# Nanobody variants against a Campylobacterota DUF3630 protein

The target is a DUF3630 domain-containing protein from Campylobacterota, and the sequence used here may cover just one domain of it. Its binding site combines a helix bearing both acidic and hydrophobic side chains, a neighbouring strand and the surrounding loops.

Target sequence: MSLLIPVDSNRRHEALLTTLDATEYWAFIELNEGQIENCTFYKEKDDINAFIETLIVQNDQEYVWQFQQEDISVLVAPTQRSIDEIVEAFLFSELHELK

Starting nanobody (VHH): QVQLVETGGGLVQPGGSLRLSCTASGFTLPIKSERWVRQAPGKGLEWLSGIYVADSIATYADSVKGRFTISRDNAKNTLYLQMNSLQPDDTAVYFCAAVTTRDGEDEEKFIFNIYWGQGTQVTVSS

Backbone model:
Amino acid sequence: MSLLIPVDSNRRHEALLTTLDATEYWAFIELNEGQIENCTFYKEKDDINAFIETLIVQNDQEYVWQFQQEDISVLVAPTQRSIDEIVEAFLFSELHELK
Amino acid sequence: QVQLVETGGGLVQPGGSLRLSCTASGFTLPIKSERWVRQAPGKGLEWLSGIYVADSIATYADSVKGRFTISRDNAKNTLYLQMNSLQPDDTAVYFCAAVTTRDGEDEEKFIFNIYWGQGTQVTVSS
Repeated sequence: MSLLIPVDSNRRHEALLTTLDATEYWAFIELNEGQIENCTFYKEKDDINAFIETLIVQNDQEYVWQFQQEDISVLVAPTQRSIDEIVEAFLFSELHELK
Repeated sequence: QVQLVETGGGLVQPGGSLRLSCTASGFTLPIKSERWVRQAPGKGLEWLSGIYVADSIATYADSVKGRFTISRDNAKNTLYLQMNSLQPDDTAVYFCAAVTTRDGEDEEKFIFNIYWGQGTQVTVSS
């Protein structure tokens, strides 16, 4: 299971969710049995050679058409900002689909 | 021994109110966040509300927003759910959940531990 999160830092404990336009790094999170198995930061989205299942965005106004064309699901984290908060919310099914 | 104990469930008429409590004990790691989740008869788990302990930010599912209020008494290590304007559709077993975290072997790994209470029954009926 994989999450893609646009963030402002390449440090897991400091990184906070940004809007897509403000992305400094792409955090690629691999989950296994409710645990973060891997957290990798990429400067460019196109450097990610792994399967991306879900993109996390900050709000419903984000323009995500290109990701949807790649069959990437999009979830909104309206209040969660840290990687850990977003993963927790994902595991409890708190995040809603874009639209 | 880690324990979460829910209390405050019961039978209430439509339009009524209940306050649920969840008291945590035996935790050796700090609780980072807590949730209320319910399970109606014959249905799956439904997330209702969450709270992050450090900043007291609360979140709510659309189905309960405006009717339910989550809060926490840090001194008593107790989570609350104030439920107002209850309707028959709110009939369910209500669970609290607590999350603790610690770093794994290195910075890129994180260990989430999710602890669940036994649940308390809420029945809304005329």

All structures and binding outcomes here are computational estimates, and none has been measured. Residues are numbered sequentially along each chain, without an antibody numbering scheme.

In the starting model, the binder's CDR1 meets target Glu88, Phe92 and Glu94, while CDR2 lies by target Thr79 and Glu85. The long CDR3 reaches the target's helix, strand and Arg12. Each variant carries one mutation on the running best, initially the starting design, and is compared with it.

## 1. Ser33Glu

Binder Ser33, in CDR1, hydrogen-bonds to Glu88 on the target helix. Predicted affinity for the Ser33Glu variant goes down sharply, and the starting design remains the running best.

The variant has no reliable pose from which to read contacts. The likely problem is that a small hydrogen-bond donor gives way to a negative charge facing an acidic surface.

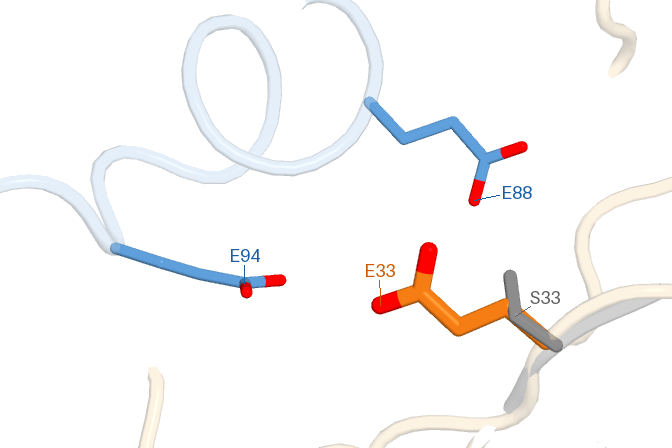
Ser33Glu is laid onto the earlier design's pose, with the old side chain gray, the new one orange, and target Glu88 and Glu94 blue. These views use one predicted model apiece and draw its polar contacts as dashes; the text follows the consensus of the predictions, so the two can differ.

## 2. Arg35Met

Binder Arg35, also in CDR1, forms salt bridges with target Glu88 and Glu94 and rests against target Phe92. Arg35Met leaves the nanobody a much weaker predicted binder, so arginine stays.

The model cannot place this variant with confidence. Methionine resembles arginine's hydrocarbon stem but cannot form salt bridges, which suggests that the charged tip matters.

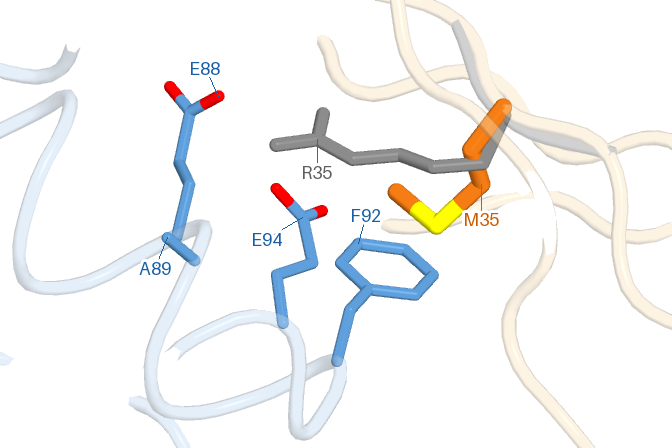
Arg35Met is laid onto the earlier design's pose beside target Glu88, Ala89, Phe92 and Glu94.

## 3. Arg35Tyr

The binder is changed by Arg35Tyr, which replaces the same partner of target Glu88, Phe92 and Glu94 with an aromatic residue. What follows for predicted binding is severe impairment, and the mutation is dropped.

Again no dependable pose emerges. A ring and a hydroxyl could offer packing and hydrogen bonding, but apparently cannot stand in for the positive charge.

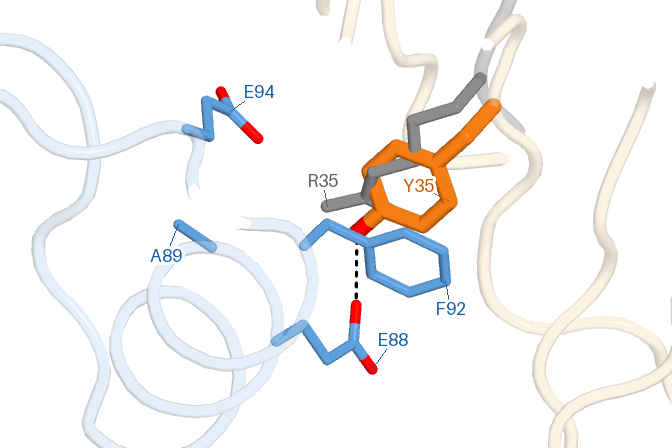
Arg35Tyr is shown with target Glu88, Ala89, Phe92 and Glu94.

## 4. Phe110Tyr

Binder Phe110, in CDR3, lies against target Arg12, Ile36 and Asp84. The model's output for Phe110Tyr is essentially unaltered binding to the target, so the running best stands.

Tyrosine keeps that packing, reaches target His13, and adds a hydrogen bond to target Asp84 and a backbone pairing with target Ile36. Meanwhile, binder Glu107 loses its backbone hydrogen bond to target Arg12. The gains and the loss may roughly cancel.

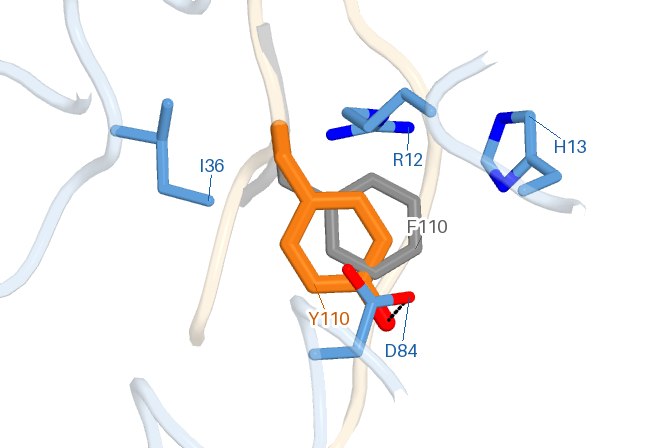
Phe110Tyr is shown with target Arg12, His13, Ile36 and Asp84.

## 5. Phe110Leu

A smaller, aliphatic side chain replaces the binder's ring against target Arg12, Ile36 and Asp84. Predicted affinity for the Phe110Leu variant goes up, and it becomes the running best.

Leucine retains those neighbours, and its backbone hydrogen-bonds to that of target Ile36. Tyrosine makes this bond too, so the bond alone does not explain the gain. Leucine may fit more easily, allowing the pairing without costing binder Glu107 its hold on target Arg12.

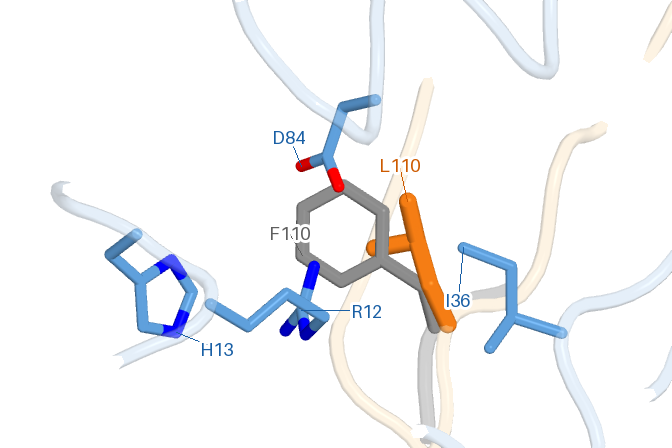
Phe110Leu is shown with target Arg12, His13, Ile36 and Asp84.

## 6. Ile57Arg

Binder Ile57, in CDR2, makes no consistent contact with the target. Ile57Arg leaves the nanobody a stronger predicted binder and is carried forward alongside Phe110Leu.

The arginine forms a salt bridge with target Glu85, and binder Asp55 no longer sits close to that like charge. Both the added attraction and the relieved repulsion probably help.

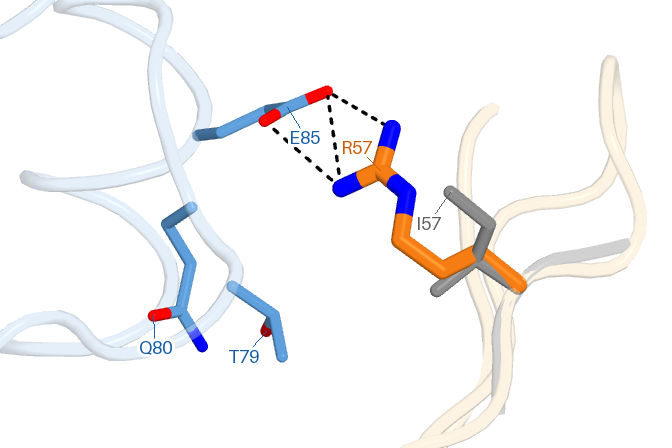
Ile57Arg is shown with target Thr79, Gln80 and Glu85.

## 7. Ile114Leu

The binder is changed by Ile114Leu at a CDR3 position that touches target Phe92. What follows is a large impairment of predicted binding, and isoleucine is kept.

Leucine still touches Phe92, but a backbone hydrogen bond that the running best makes between binder Glu108 and target Cys39 disappears. Moving the side chain's branch point may shift CDR3, although the contacts do not fully explain so large a drop.

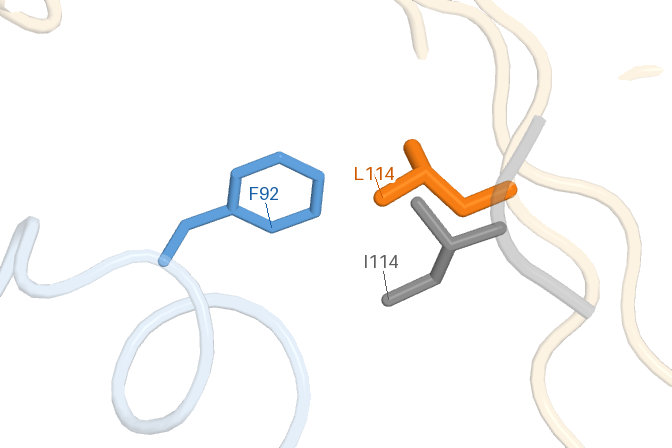
Ile114Leu is shown with target Phe92.

## 8. Arg35Phe

Phenylalanine replaces binder Arg35, which bridges target Glu88 and Glu94 and leans on target Phe92. The model's output for Arg35Phe is greatly impaired binding to the target, and the running best is unchanged.

No trustworthy pose is found. As with methionine and tyrosine, the simplest inference is that a neutral side chain cannot satisfy these glutamates.

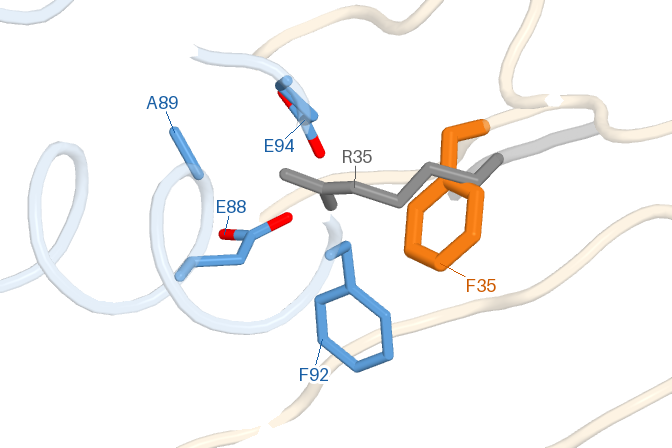
Arg35Phe is shown with target Glu88, Ala89, Phe92 and Glu94.

## 9. Glu108Met

Binder Glu108, in CDR3, pairs backbone to backbone with Cys39 on the target strand. Glu108Met leaves the nanobody about as good a binder in the prediction and is not adopted.

Methionine preserves the hydrogen bond and adds no contact. The swap is probably tolerated because the interaction runs through the main chain.

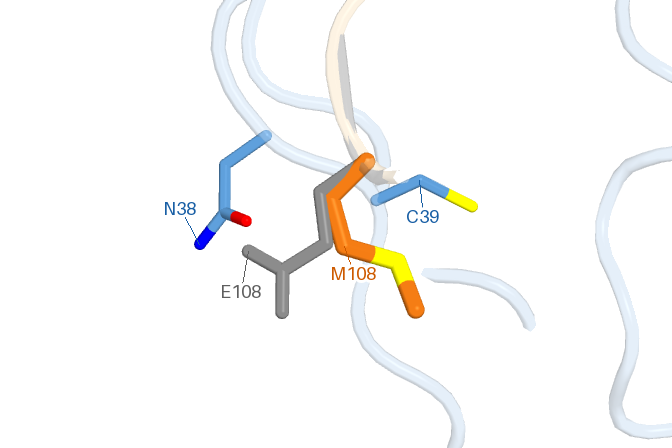
Glu108Met is shown with target Asn38 and Cys39.

## 10. Arg57Leu

The binder is changed by Arg57Leu, removing the CDR2 charge that pairs with target Glu85. Predicted binding is impaired as a result, so arginine stays.

Leucine only grazes target Thr79, and binder Thr59 loses its packing against that residue. Together with the original isoleucine, this suggests that an aliphatic side chain lacks the reach and charge to be useful here.

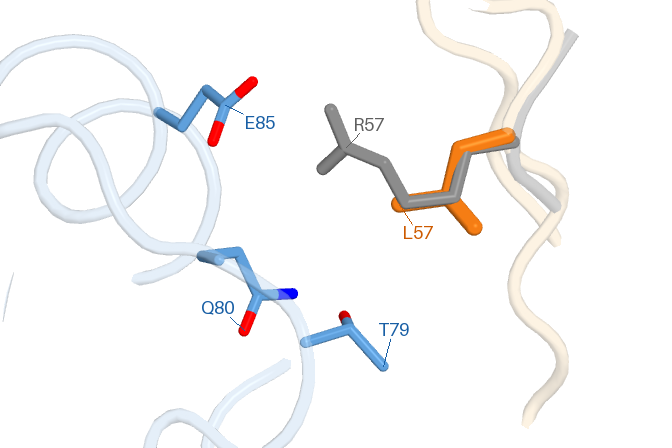
Arg57Leu is shown with target Thr79, Gln80 and Glu85.

## 11. Ala97Trp

Binder Ala97, at the base of CDR3, sets its methyl group against target Phe92. The model's output for Ala97Trp is severely impaired binding, and alanine is retained.

Tryptophan also contacts Phe92, but binder Trp116 loses its own contact with that ring, and binder Phe112 comes away from target Ile36. The extra bulk probably crowds an already filled space.

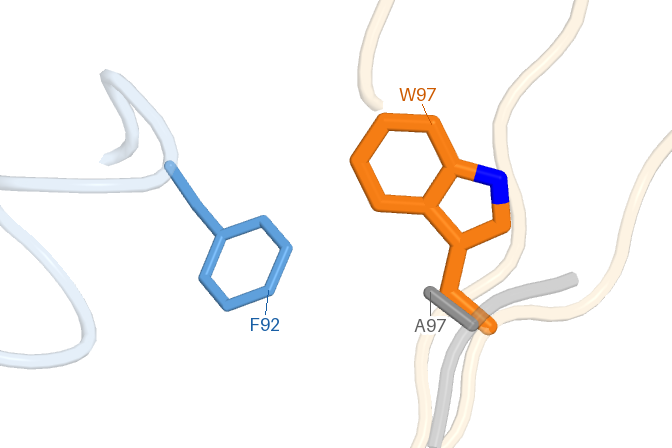
Ala97Trp is shown with target Phe92.

## 12. Ile111Val

In the running best, binder Ile111 in CDR3 only brushes target Gln35. Predicted affinity for the Ile111Val variant stays about the same, and the mutation is not carried forward.

Valine sits more firmly against Gln35 with no evident benefit, suggesting that this contact contributes little.

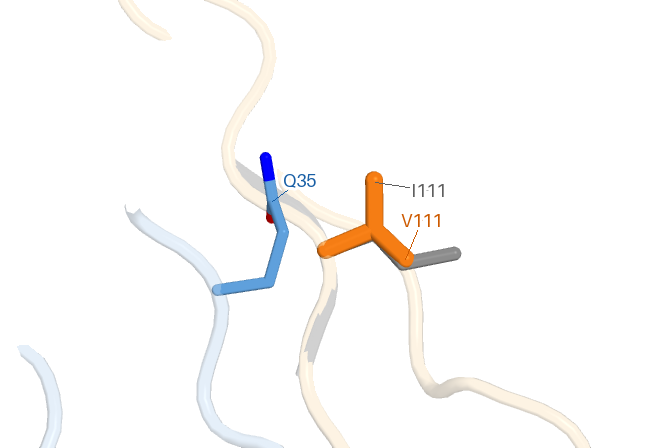
Ile111Val is shown with target Gln35.

## 13. Glu108Asn

A shorter, neutral amide replaces binder Glu108, whose backbone pairs with target Cys39. Glu108Asn leaves the nanobody a stronger predicted binder and joins the running best.

Asparagine keeps the backbone bond and also packs against Cys39. Next door, binder Lys109 trades packing against target Glu37 for a hydrogen bond to its backbone. Since neutral methionine brings no gain, a closer fit to the strand is a likelier explanation than charge removal alone.

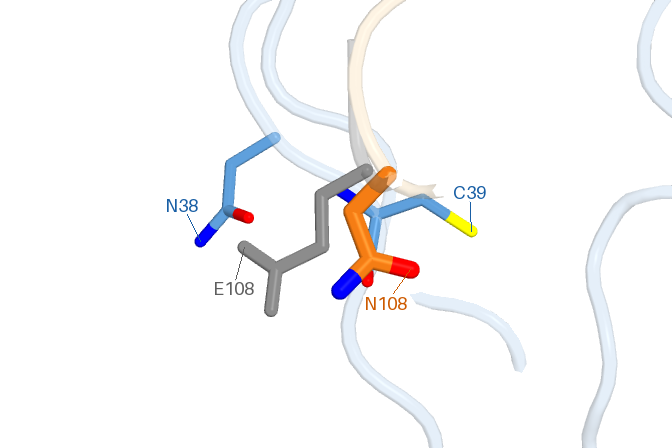
Glu108Asn is shown with target Asn38 and Cys39.

## 14. Phe112Ile

Binder Phe112, in CDR3, makes a backbone hydrogen bond to target Gln35 and, in the running best, nestles among target Ile36, Val87, Glu88 and Leu91. When the binder is changed by Phe112Ile, what follows is enhanced predicted binding, and this variant becomes the running best.

Isoleucine keeps the backbone bond but packs only against Leu91. Elsewhere, binder Lys32 in CDR1 gains a salt bridge with target Asp84. The smaller side chain may let that pair form, outweighing the lost packing.

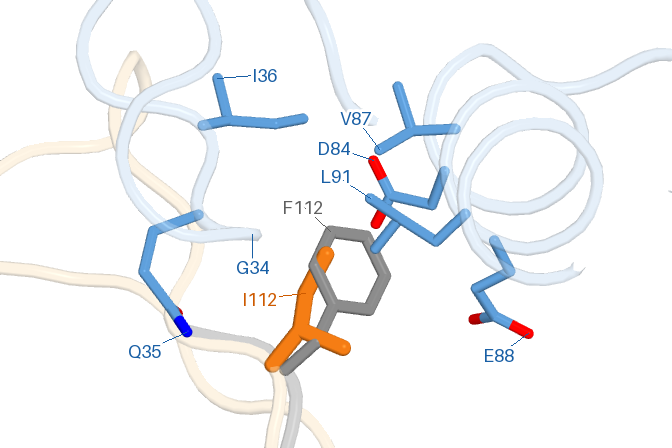
Phe112Ile is shown with target Gly34, Gln35, Ile36, Asp84, Val87, Glu88 and Leu91.

## 15. Ile111Leu

Binder Ile111 still makes only glancing contact with target Gln35. The model's output for Ile111Leu is practically unaltered binding, so isoleucine stays.

Leucine touches Gln35 just as lightly. As with valine, the exact shape of this aliphatic side chain seems unimportant.

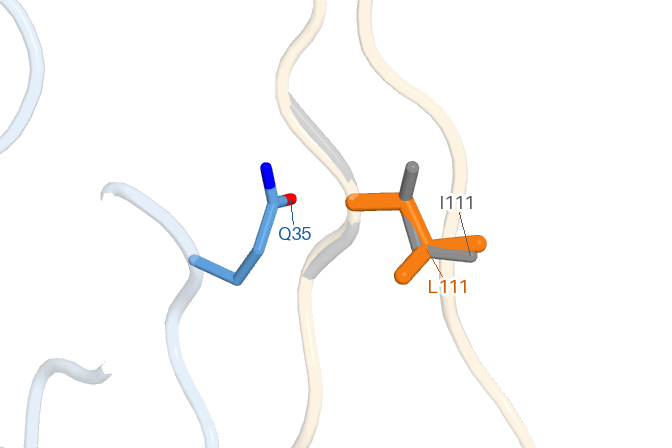
Ile111Leu is shown with target Gln35.

## 16. Leu110Asn

Binder Leu110 lies against target Arg12, Ile36 and Asp84 and pairs with the Ile36 backbone. Predicted affinity for the Leu110Asn variant goes down, and leucine is kept.

Asparagine preserves the Arg12 and Ile36 contacts, and binder Lys109 gains a backbone hydrogen bond to target Arg12. However, target Asp84 loses both its packing with this position and its salt bridge with binder Lys32. Although similar in size, a polar amide probably fills the spot less well than leucine.

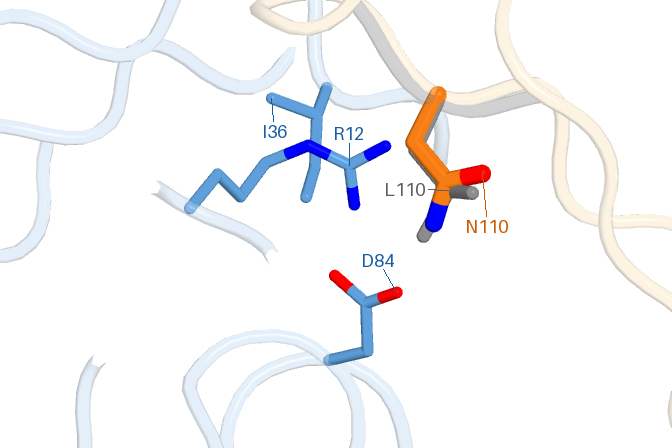
Leu110Asn is shown with target Arg12, Ile36 and Asp84.

## The best design

The best design overall is variant 14, which carries Ile57Arg+Glu108Asn+Phe110Leu+Phe112Ile. Its predicted binding is far better than that of the start, and its interface is modelled with confidence.

Final sequence: QVQLVETGGGLVQPGGSLRLSCTASGFTLPIKSERWVRQAPGKGLEWLSGIYVADSRATYADSVKGRFTISRDNAKNTLYLQMNSLQPDDTAVYFCAAVTTRDGEDENKLIINIYWGQGTQVTVSS

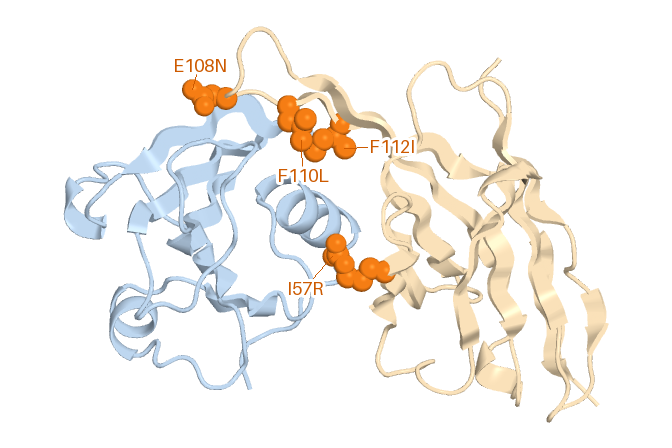
The whole final complex shows the target in pale blue and the binder in pale orange, with side chains that differ from the start as orange spheres.

## What this target wants from a binder

The predictions favor positive charges and hydrogen-bond donors opposite the target's acidic face. Binder Arg35 pairs with target Glu88 and Glu94, binder Arg57 with target Glu85, and binder Ser33 with target Glu88. Binder Lys32 bridges target Asp84 and Glu88 in the final model, though no variant tests it directly.

Around target Phe92, they favor a small residue at binder position 97 and isoleucine at 114, within a cluster that includes binder Val99 and Trp116. Along the target strand, they favor CDR3 backbone hydrogen bonds supported by modestly sized side chains: asparagine at 108, leucine at 110 and isoleucine at 112. Binder position 111 accepts isoleucine, valine or leucine about equally.

The binder changes to avoid, on these predictions, are an acid at 33, hydrophobic or aromatic replacements for Arg35, an aliphatic residue at 57, bulk at 97, a polar amide at 110, and even the conservative switch to leucine at 114.